An antibody Fv against ribonuclease T1

The binder covered a patch of strands and loops on ribonuclease T1 from Pleosporales, where charged side chains lay among aromatic rings and prolines. Nothing was measured in a lab: structures and outcomes alike came from a predictive model.

Target: MLFQSTVLLALASSTFALPAPEPKLVARAQIPAGGVNCDGATFSAQAIRDSIRNSRTPVVASNGKEYPDFFGNNKGSANGKVFPNIPDSSALYGQPLSDPAWTGGRAGIYRVVMNEGYNYVGTMIHTAGNNFKTCTPIVAEVVPPHVEPPTLPGKV

Starting Fv: VH: EVQLLESGGGLVQPGGSLRLSCAASGFTFRRLIMAWVRQAPGKGLEWVSRISPMQSSKHYADSVKGRFTISRDNSKNTLYLQMNSLRAEDTAVYYCAGILQRDYNDYDDDFYSFIDHWGQGTLVTVSS VL: DIQMTQSPSSLSASVGDRVTITCRASQSISDLLAWYQQKPGKAPKLLIYKASSLQTGVPSRFSGSGSGTEFSLTISGLQPDDFATYYCQQTKSLKYTFGQGTKVEIK

Co-folded model of the target and the binder:
Amino acid sequence: MLFQSTVLLALASSTFALPAPEPKLVARAQIPAGGVNCDGATFSAQAIRDSIRNSRTPVVASNGKEYPDFFGNNKGSANGKVFPNIPDSSALYGQPLSDPAWTGGRAGIYRVVMNEGYNYVGTMIHTAGNNFKTCTPIVAEVVPPHVEPPTLPGKV
Amino acid sequence: EVQLLESGGGLVQPGGSLRLSCAASGFTFRRLIMAWVRQAPGKGLEWVSRISPMQSSKHYADSVKGRFTISRDNSKNTLYLQMNSLRAEDTAVYYCAGILQRDYNDYDDDFYSFIDHWGQGTLVTVSS
Amino acid sequence: DIQMTQSPSSLSASVGDRVTITCRASQSISDLLAWYQQKPGKAPKLLIYKASSLQTGVPSRFSGSGSGTEFSLTISGLQPDDFATYYCQQTKSLKYTFGQGTKVEIK
């Protein structure tokens, strides 16, 4: 007589696989093509590029602070570094981030961060207690190239 | 403690050249806006030049523009002033000056970035 | 360029006096003005920043006021240590111009 045993199915759990952390140390980052979200305030990739371009000419803000200003990368929540993949030997600098790009006046709370070569490192928000948190990349939807005949503005 | 130490002053003839150095210690030099301020004997303070931390921006007083060049080497914590085509009116004590921009805790808030770091000065005498 | 004009050029005063030094900017600098004290043979020392804020360690007998183009430094109850030359400076522009200075002498 054959006994059929009930096979217990081990449910394979679906892992919510978050991407592995970025490589340990990098000199800079890529500007997100979809821009960034800074706690509800959004900034395009172009606004980020323009802010970096403007930083090449230092400007004194309305409160007397000159930008770009040195950023120590040690004002993150919890364990210190705001940009953990940036070597401690790298000098980082913050520039006011706005859309359109900041040209003076009040600096606000949003920053683009770059290295000494004016290469993008990241974006961040100045929070209470003179701390900083990173903005979140906006993932751009990739649309296949679409070629249409040229159209003039205001096509009828 | 922030310490700034000038060197390179001395006696030079009109039309001559001199290079001043300022060695910085006790802080992160690449955080500072750096400047040169001079004082002729018995006269007031005169701002001469400033350089941004990233070296992208240099500014000069009209009295020295085209003759003086400010520069910095962040890897050596050193500020420089190259002085060319020197004139008798350039005779002064030259101070190295540093500005550490400091934020308080809140947005758009209490902040100061005035010169609060001075060297002891180095004397430049331009005389025949 | 922003020009800074101090007055008076010098003044004589006694210990315990109240003295006031003025500084005028050629255009508005908001409150972006500092005051420095300098004694003979020494580098300047910051007293007041942002027009009215005392630097750490500066006695409360020093006070600053003003905004825009008109500023003053007041010493209430002058002490022997206060006989020095005082300079204003603006940092609104990237050309950090100074006033001509005011020498405070013992009477």
């Amino acid at each position: 007589m054959l006994f059929q045993s009930t096979v217990l199915l081990a449910l394979a759990s679906s892992t919510f696989a978050l991407p592995a952390p970025e490589p340990k140390l990098v000199a800079r980052a890529q500007i997100p093509a979809g821009g960034v979200n800074c706690d509800g305030a959004t900034f395009s990739a172009q606004a980020i590029r323009d802010s970096i371009r403007n930083s090449r000419t230092p400007v004194v803000a309305s409160n007397g602070k000159e930008y770009p200003d040195f950023f120590g990368n040690n004002k993150g929540s919890a364990n210190g570094k705001v940009f953990p993949n940036i070597p401690d030997s790298s000098a980082l600098y913050g520039q006011p981030l706005s859309d359109p790009a900041w040209t003076g006046g009040r600096a606000g709370i949003y920053r683009v961060v770059m290295n000494e070569g004016y290469n993008y490192v990241g974006t961040m928000i100045h929070t209470a207690g003179n701390n900083f948190k990173t903005c979140t990349p906006i993932v751009a939807e990739v649309v296949p190239p679409h070629v249409e005949p040229p159209t003039l503005p205001g096509k009828v | 403690e922030v310490q700034l130490l000038e060197s390179g002053g001395g006696l030079v003839q009109p039309g001559g050249s001199l290079r001043l150095s300022c060695a910085a210690s006790g802080f992160t030099f690449r955080r500072l806006i750096m400047a040169w301020v001079r004082q002729a004997p018995g006269k007031g303070l005169e701002w001469v030049s400033r350089i941004s931390p990233m070296q992208s921006s240099k500014h000069y007083a009209d009295s020295v523009k085209g003759r003086f060049t400010i520069s910095r080497d962040n890897s050596k914590n050193t500020l420089y002033l190259q002085m060319n085509s020197l004139r008798a009116e350039d005779t002064a004590v030259y101070y190295c000056a540093g500005i550490l921009q400091r934020d308080y805790n809140d947005y758009d808030d209490d902040f100061y970035s005035f010169i609060d770091h001075w060297g002891q000065g180095t004397l430049v005498t331009v005389s025949s | 360029d922003i020009q800074m004009t101090q007055s008076p050029s010098s003044l004589s005063a006694s210990v315990g006096d109240r003295v006031t030094i003025t500084c005028r900017a050629s255009q508005s600098i908001s409150d972006l003005l500092a005051w420095y004290q300098q004694k003979p043979g020494k580098a300047p020392k910051l007293l007041i920043y942002k027009a009215s804020s005392l630097q750490t360690g500066v006695p409360s007998r020093f006070s600053g006021s003003g905004s825009g183009t008109e500023f003053s430094l007041t010493i209430s109850g002058l002490q022997p240590d206060d006989f020095a030359t005082y300079y204003c400076q603006q940092t609104k522009s990237l050309k950090y111009t100074f006033g001509q200075g005011t020498k405070v002498e013992i009477k």

Numbering runs sequentially along each chain, without an antibody scheme. Binder residues are marked heavy-chain or light-chain, and unmarked residues are the target's. At each step a script changed the parent, the best design so far, and the result was compared with it.

Step 1. With heavy-chain I33L+Y107F included, the binder was predicted to fall far below the parent. Heavy-chain I33 in CDR-H1 had rested against E66, and heavy-chain Y107 in CDR-H3 against I109 and H126. Leucine branches differently from isoleucine, and phenylalanine lacks tyrosine's hydroxyl. Both changes were conservative, yet no reliable complex emerged, and neither could be blamed individually.

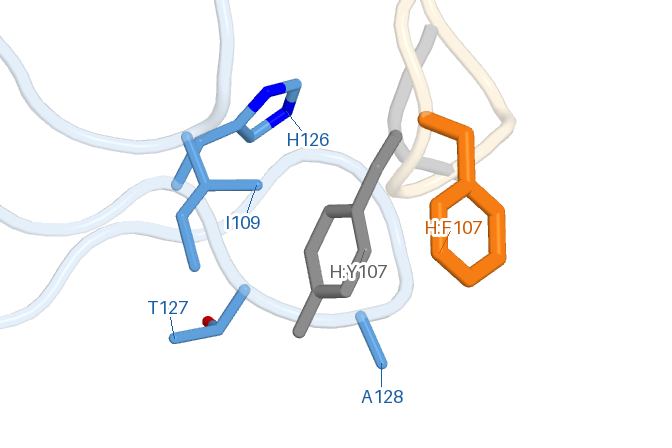
Heavy-chain Y107F near I109 and H126, with the old side chain gray, the new one orange and target residues blue. Dashes in these pictures mark polar contacts in a single prediction; some don't hold up in repeat predictions, and the text doesn't count them.

Step 2. For light-chain L94A, the predicted binding verdict was unfavorable. This CDR-L3 leucine had lain against P58 and E66, whereas alanine kept no lasting contact. A methyl group was probably too short to cover the proline ring and the carbon stretch of the glutamate.

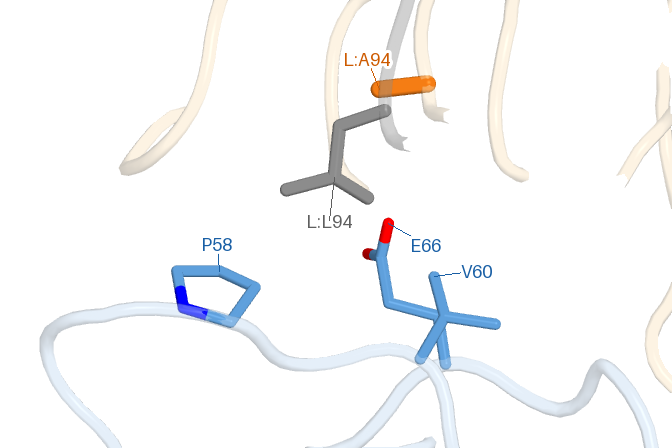
Light-chain L94A near P58, V60 and E66.

Step 3. Per the model, binding after heavy-chain Y107D moved neither up nor down, and the parent was kept. Aspartate gave up the tyrosine's packing against I109 and H126 and found no stable replacement. The ring therefore seemed dispensable, which made heavy-chain I33L the likelier culprit in step 1.

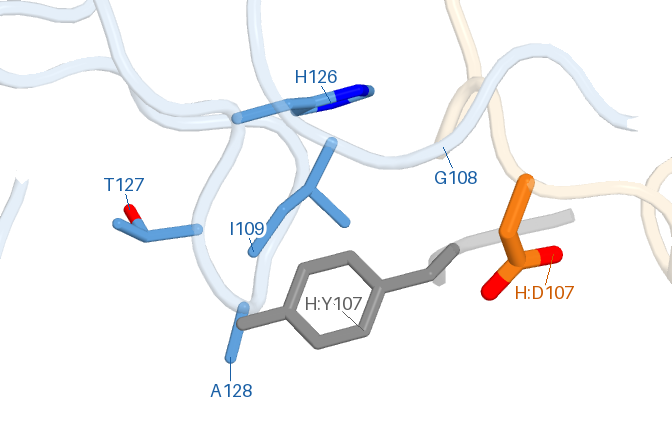
Heavy-chain Y107D near I109, H126 and T127.

Step 4. The binder carrying heavy-chain S57I+N105D was predicted to hold the target far more loosely. Heavy-chain S57 in CDR-H2 had sat against P58, while heavy-chain N105 in CDR-H3 only grazed T127 and N130. The model could not place the variant convincingly. Crowding at the proline or the new negative charge might have been responsible.

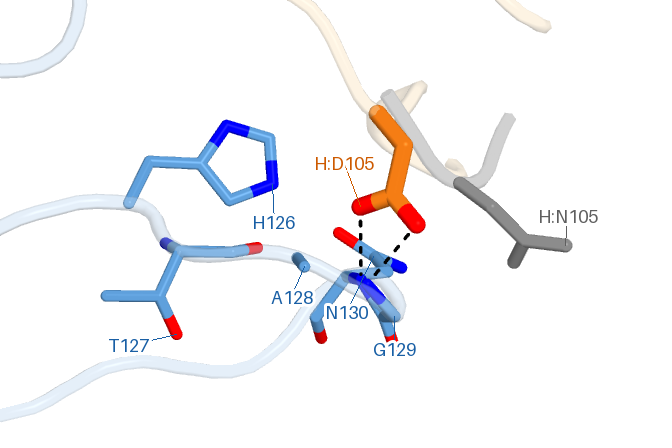
Heavy-chain N105D near H126, T127 and N130.

Step 5. After heavy-chain R50L+F111R, predicted affinity was much lower. Heavy-chain R50 in CDR-H2 had formed a salt bridge with E66, which leucine cannot do. Heavy-chain F111 in CDR-H3 had leaned on N63 and K65, so arginine would bring positive charge toward a lysine. Either was a plausible cause, but no trustworthy pose remained to inspect.

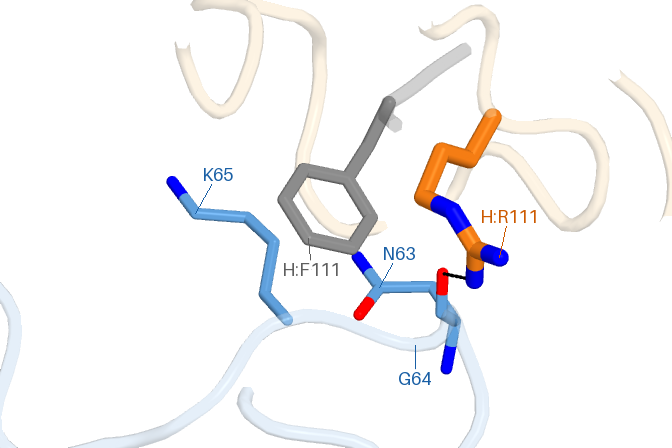
Heavy-chain F111R near N63, G64 and K65.

Step 6. With heavy-chain S56F + light-chain K50Y, the binder was expected to underperform the parent badly. Heavy-chain S56 in CDR-H2 had nestled against Y118 and hydrogen-bonded to it; light-chain K50 in CDR-L2 merely brushed N63. Phenylalanine offered bulk and no hydroxyl, a likely mismatch, though the complex was too uncertain to show which change mattered.

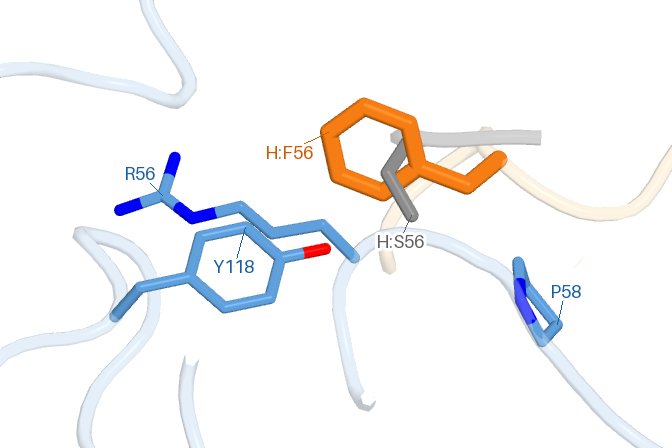
Heavy-chain S56F near R56, P58 and Y118.

Step 7. The computed verdict on heavy-chain S56I+D109N was strongly unfavorable, with no dependable binding geometry. Isoleucine could not supply the serine's hydrogen bond to Y118, while asparagine neutralized a CDR-H3 aspartate that had scarcely reached N63. Replacement of heavy-chain S56 was common to this step and the previous one, which implicated it without isolating it.

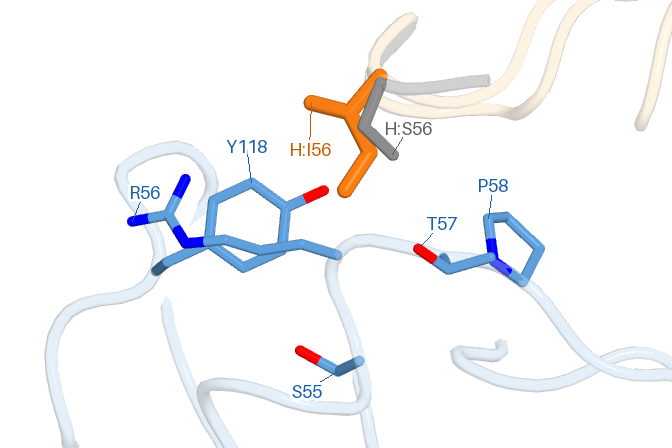
Heavy-chain S56I near R56, P58 and Y118, with the variant laid onto the earlier design's pose.

Step 8. Modelled binding after heavy-chain R31M+S113D moved sharply downward, and the binder's placement became uncertain. Heavy-chain R31 in CDR-H1 had lain against F70, and heavy-chain S113 in CDR-H3 had hydrogen-bonded to the backbone of G64. Methionine lacks arginine's charge, and aspartate cannot donate a hydrogen bond as serine does. Either loss could have contributed.

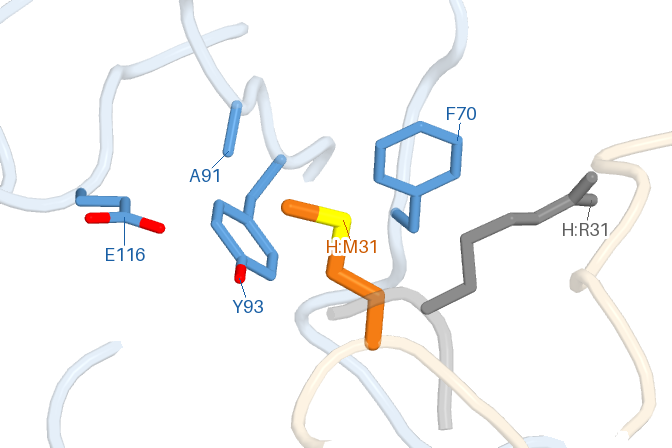
Heavy-chain R31M near F70, A91 and Y93.

Step 9. With heavy-chain S57G+D106P, the Fv was predicted to bind more tightly, and this design became the parent. Glycine retained only a glancing contact with P58. In CDR-H3, where aspartate had just grazed H126, proline settled against both I109 and H126. Its nonpolar ring plausibly suited that patch and stiffened the loop, although the glycine's flexibility may also have helped.

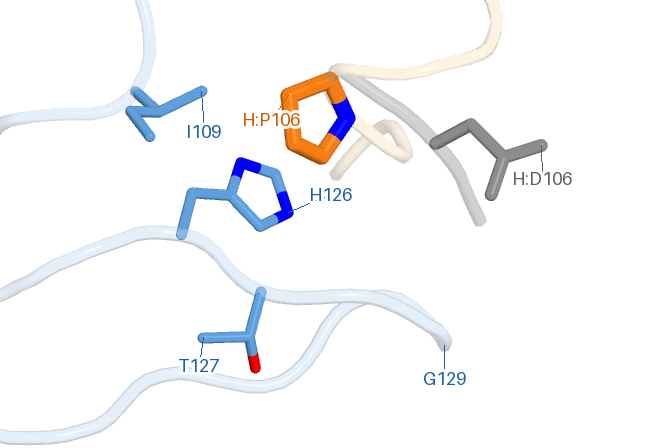
Heavy-chain D106P near I109, H126 and T127.

Step 10. After heavy-chain R30Y, predicted affinity was about the same, so the change was not kept. In the new parent, this CDR-H1 arginine packed against F70 and A91 and formed a salt bridge with E116. Tyrosine kept the F70 contact and the backbone hydrogen bond to Y93 but lost the rest, suggesting that the charge was not essential.

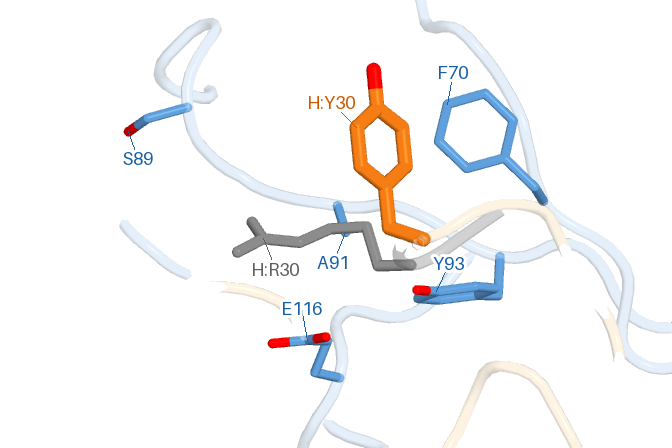
Heavy-chain R30Y near F70, A91, Y93 and E116.

Step 11. With light-chain L32H included, the binder was expected to trail the parent by a wide margin. The CDR-L1 leucine had rested on G64, and with histidine the model found no credible arrangement. Because glycine has no side chain, its neighbors pack directly against backbone, and a rigid, polar ring probably fitted there less well.

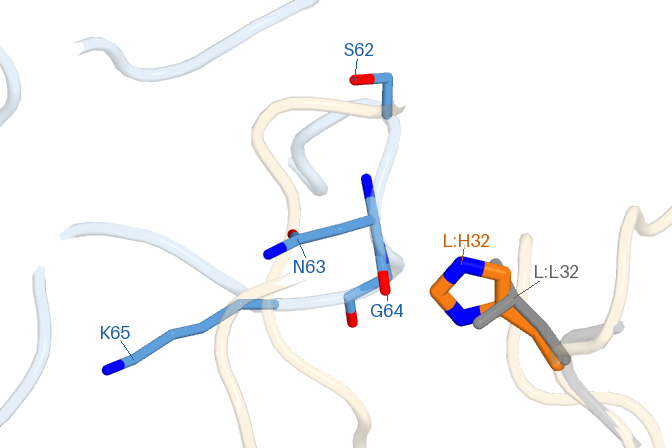
Light-chain L32H near N63, G64 and K65, with the variant laid onto the earlier design's pose.

Step 12. For heavy-chain Y107D+D109E, the predicted verdict was favorable, and both changes were carried forward. Heavy-chain Y107 had already lost steady contact in the parent, heavy-chain D109 only skimmed N63, and neither replacement touched the target consistently. Nearby, heavy-chain Y112 gained packing against N63 while heavy-chain F111 left K65. CDR-H3 may have resettled, but the contacts did not clearly explain the gain.

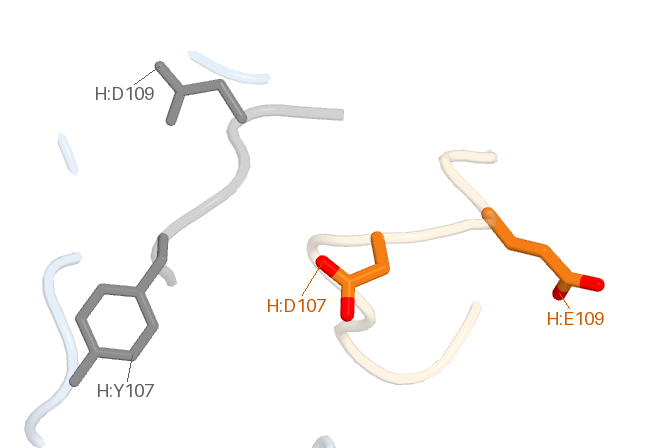
Heavy-chain Y107D+D109E, with the old binder laid onto the new pose and no target residue close enough to draw.

Step 13. Per the model, heavy-chain F111Y left binding roughly level, and the parent stayed. Tyrosine packed against K65, which the phenylalanine no longer held, but heavy-chain Y112 came away from N63. Aromatic rings can sit well along a lysine's carbon chain; here the gain and loss may simply have cancelled.

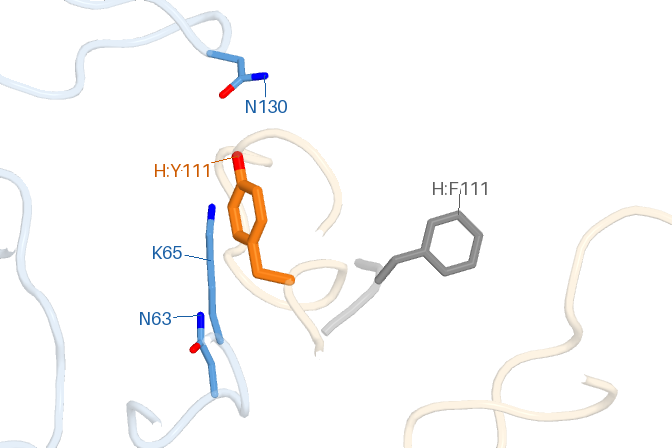
Heavy-chain F111Y near N63, K65 and N130, with the old binder laid onto the new pose.

Step 14. The binder with heavy-chain S56L + light-chain L94V was predicted to bind more loosely. Heavy-chain S56 had hydrogen-bonded to Y118 and the backbone of R56; leucine only packed against them. Light-chain L94 had covered P58 and V60, whereas the shorter valine just brushed V60 and E66. Heavy-chain Y112 also lost N63. Both changes echoed earlier setbacks, and their shares could not be separated.

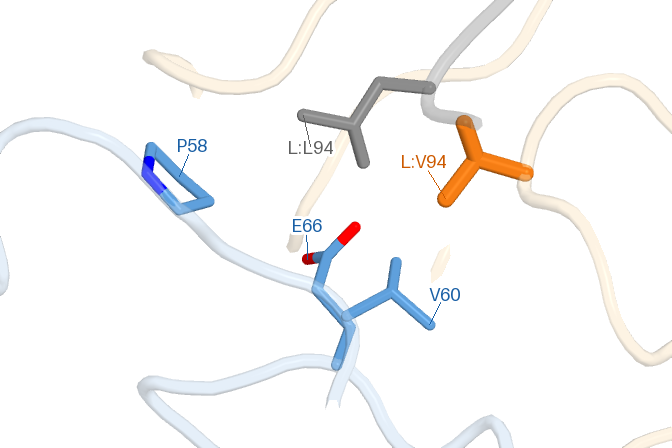
Light-chain L94V near P58, V60 and E66.

Step 15. After heavy-chain P53V, predicted affinity was higher, making this the new parent. The CDR-H2 proline had made only faint contact with E66 and Y93, while valine packed against D69 and Y93, probably filling the space better. Heavy-chain Q101 gained packing on D69, and heavy-chain S113 added a backbone-to-backbone hydrogen bond with G64. These gains apparently outweighed heavy-chain Y112 leaving N63 and heavy-chain D103 approaching the like-charged D69.

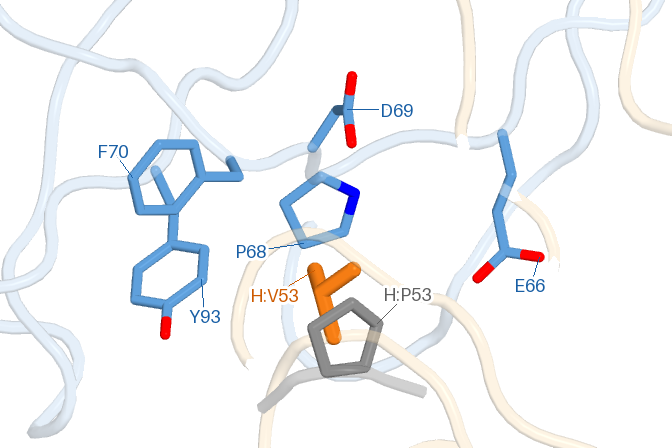
Heavy-chain P53V near E66, D69 and Y93.

Step 16. With heavy-chain M54V+D107Q, the binder was expected to underperform the parent. Heavy-chain M54 in CDR-H2 had stretched across P68, Y93, E116 and Y118, but valine reached only P68 and Y93. Glutamine lost the aspartate's faint contact with R106. Heavy-chain R30 regained a salt bridge with E116, while heavy-chain S113 lost its backbone-to-backbone bond with G64. The methionine's lost reach was the likelier cause, though it was not tested alone.

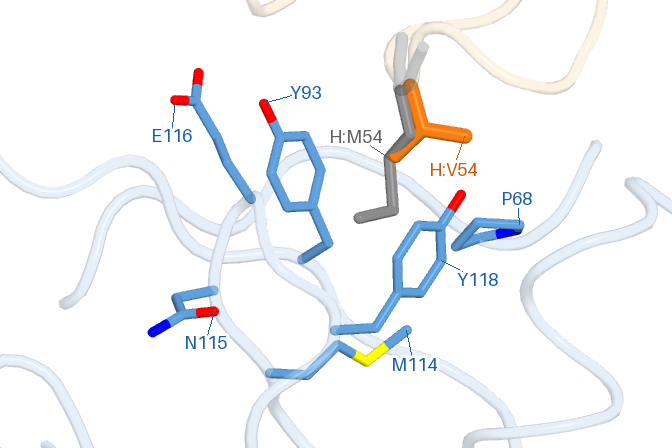
Heavy-chain M54V near P68, Y93, E116 and Y118.

The best design overall came from step 15 and carried heavy-chain P53V+S57G+D106P+Y107D+D109E. Its interface was modelled with confidence, and its predicted binding was far better than at the start.

Final Fv: VH: EVQLLESGGGLVQPGGSLRLSCAASGFTFRRLIMAWVRQAPGKGLEWVSRISVMQSGKHYADSVKGRFTISRDNSKNTLYLQMNSLRAEDTAVYYCAGILQRDYNPDDEDFYSFIDHWGQGTLVTVSS VL: DIQMTQSPSSLSASVGDRVTITCRASQSISDLLAWYQQKPGKAPKLLIYKASSLQTGVPSRFSGSGSGTEFSLTISGLQPDDFATYYCQQTKSLKYTFGQGTKVEIK

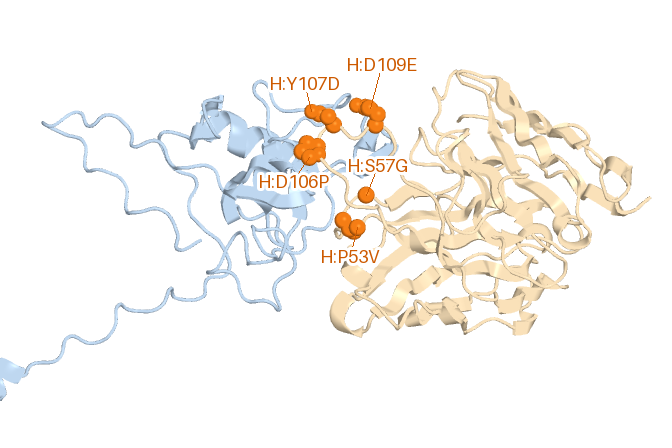
The whole final complex, with the target pale blue, the binder pale orange and side chains that differ from the start as orange spheres.

The predictions favored close nonpolar packing on this target. The clearest evidence was for light-chain L32 on G64, light-chain L94 on P58 and V60, and heavy-chain V53 against D69 and Y93. Paired changes also supported a long side chain at heavy-chain 54, proline at heavy-chain 106 against I109 and H126, and glycine at heavy-chain 57.

The modelled polar anchors were heavy-chain R50 with E66, heavy-chain Q101 with E66 and D69, heavy-chain D103 with K65, and the small hydroxyl side chains of heavy-chain S56 and S113 with Y118 and G64, respectively. None was changed alone. Heavy-chain 30, 107 and 111 each tolerated a substitution.

The predictions argued against shortening light-chain L94 or placing histidine at light-chain 32. More tentatively, they favored keeping heavy-chain I33 and M54 and avoiding bulky nonpolar residues at heavy-chain 56.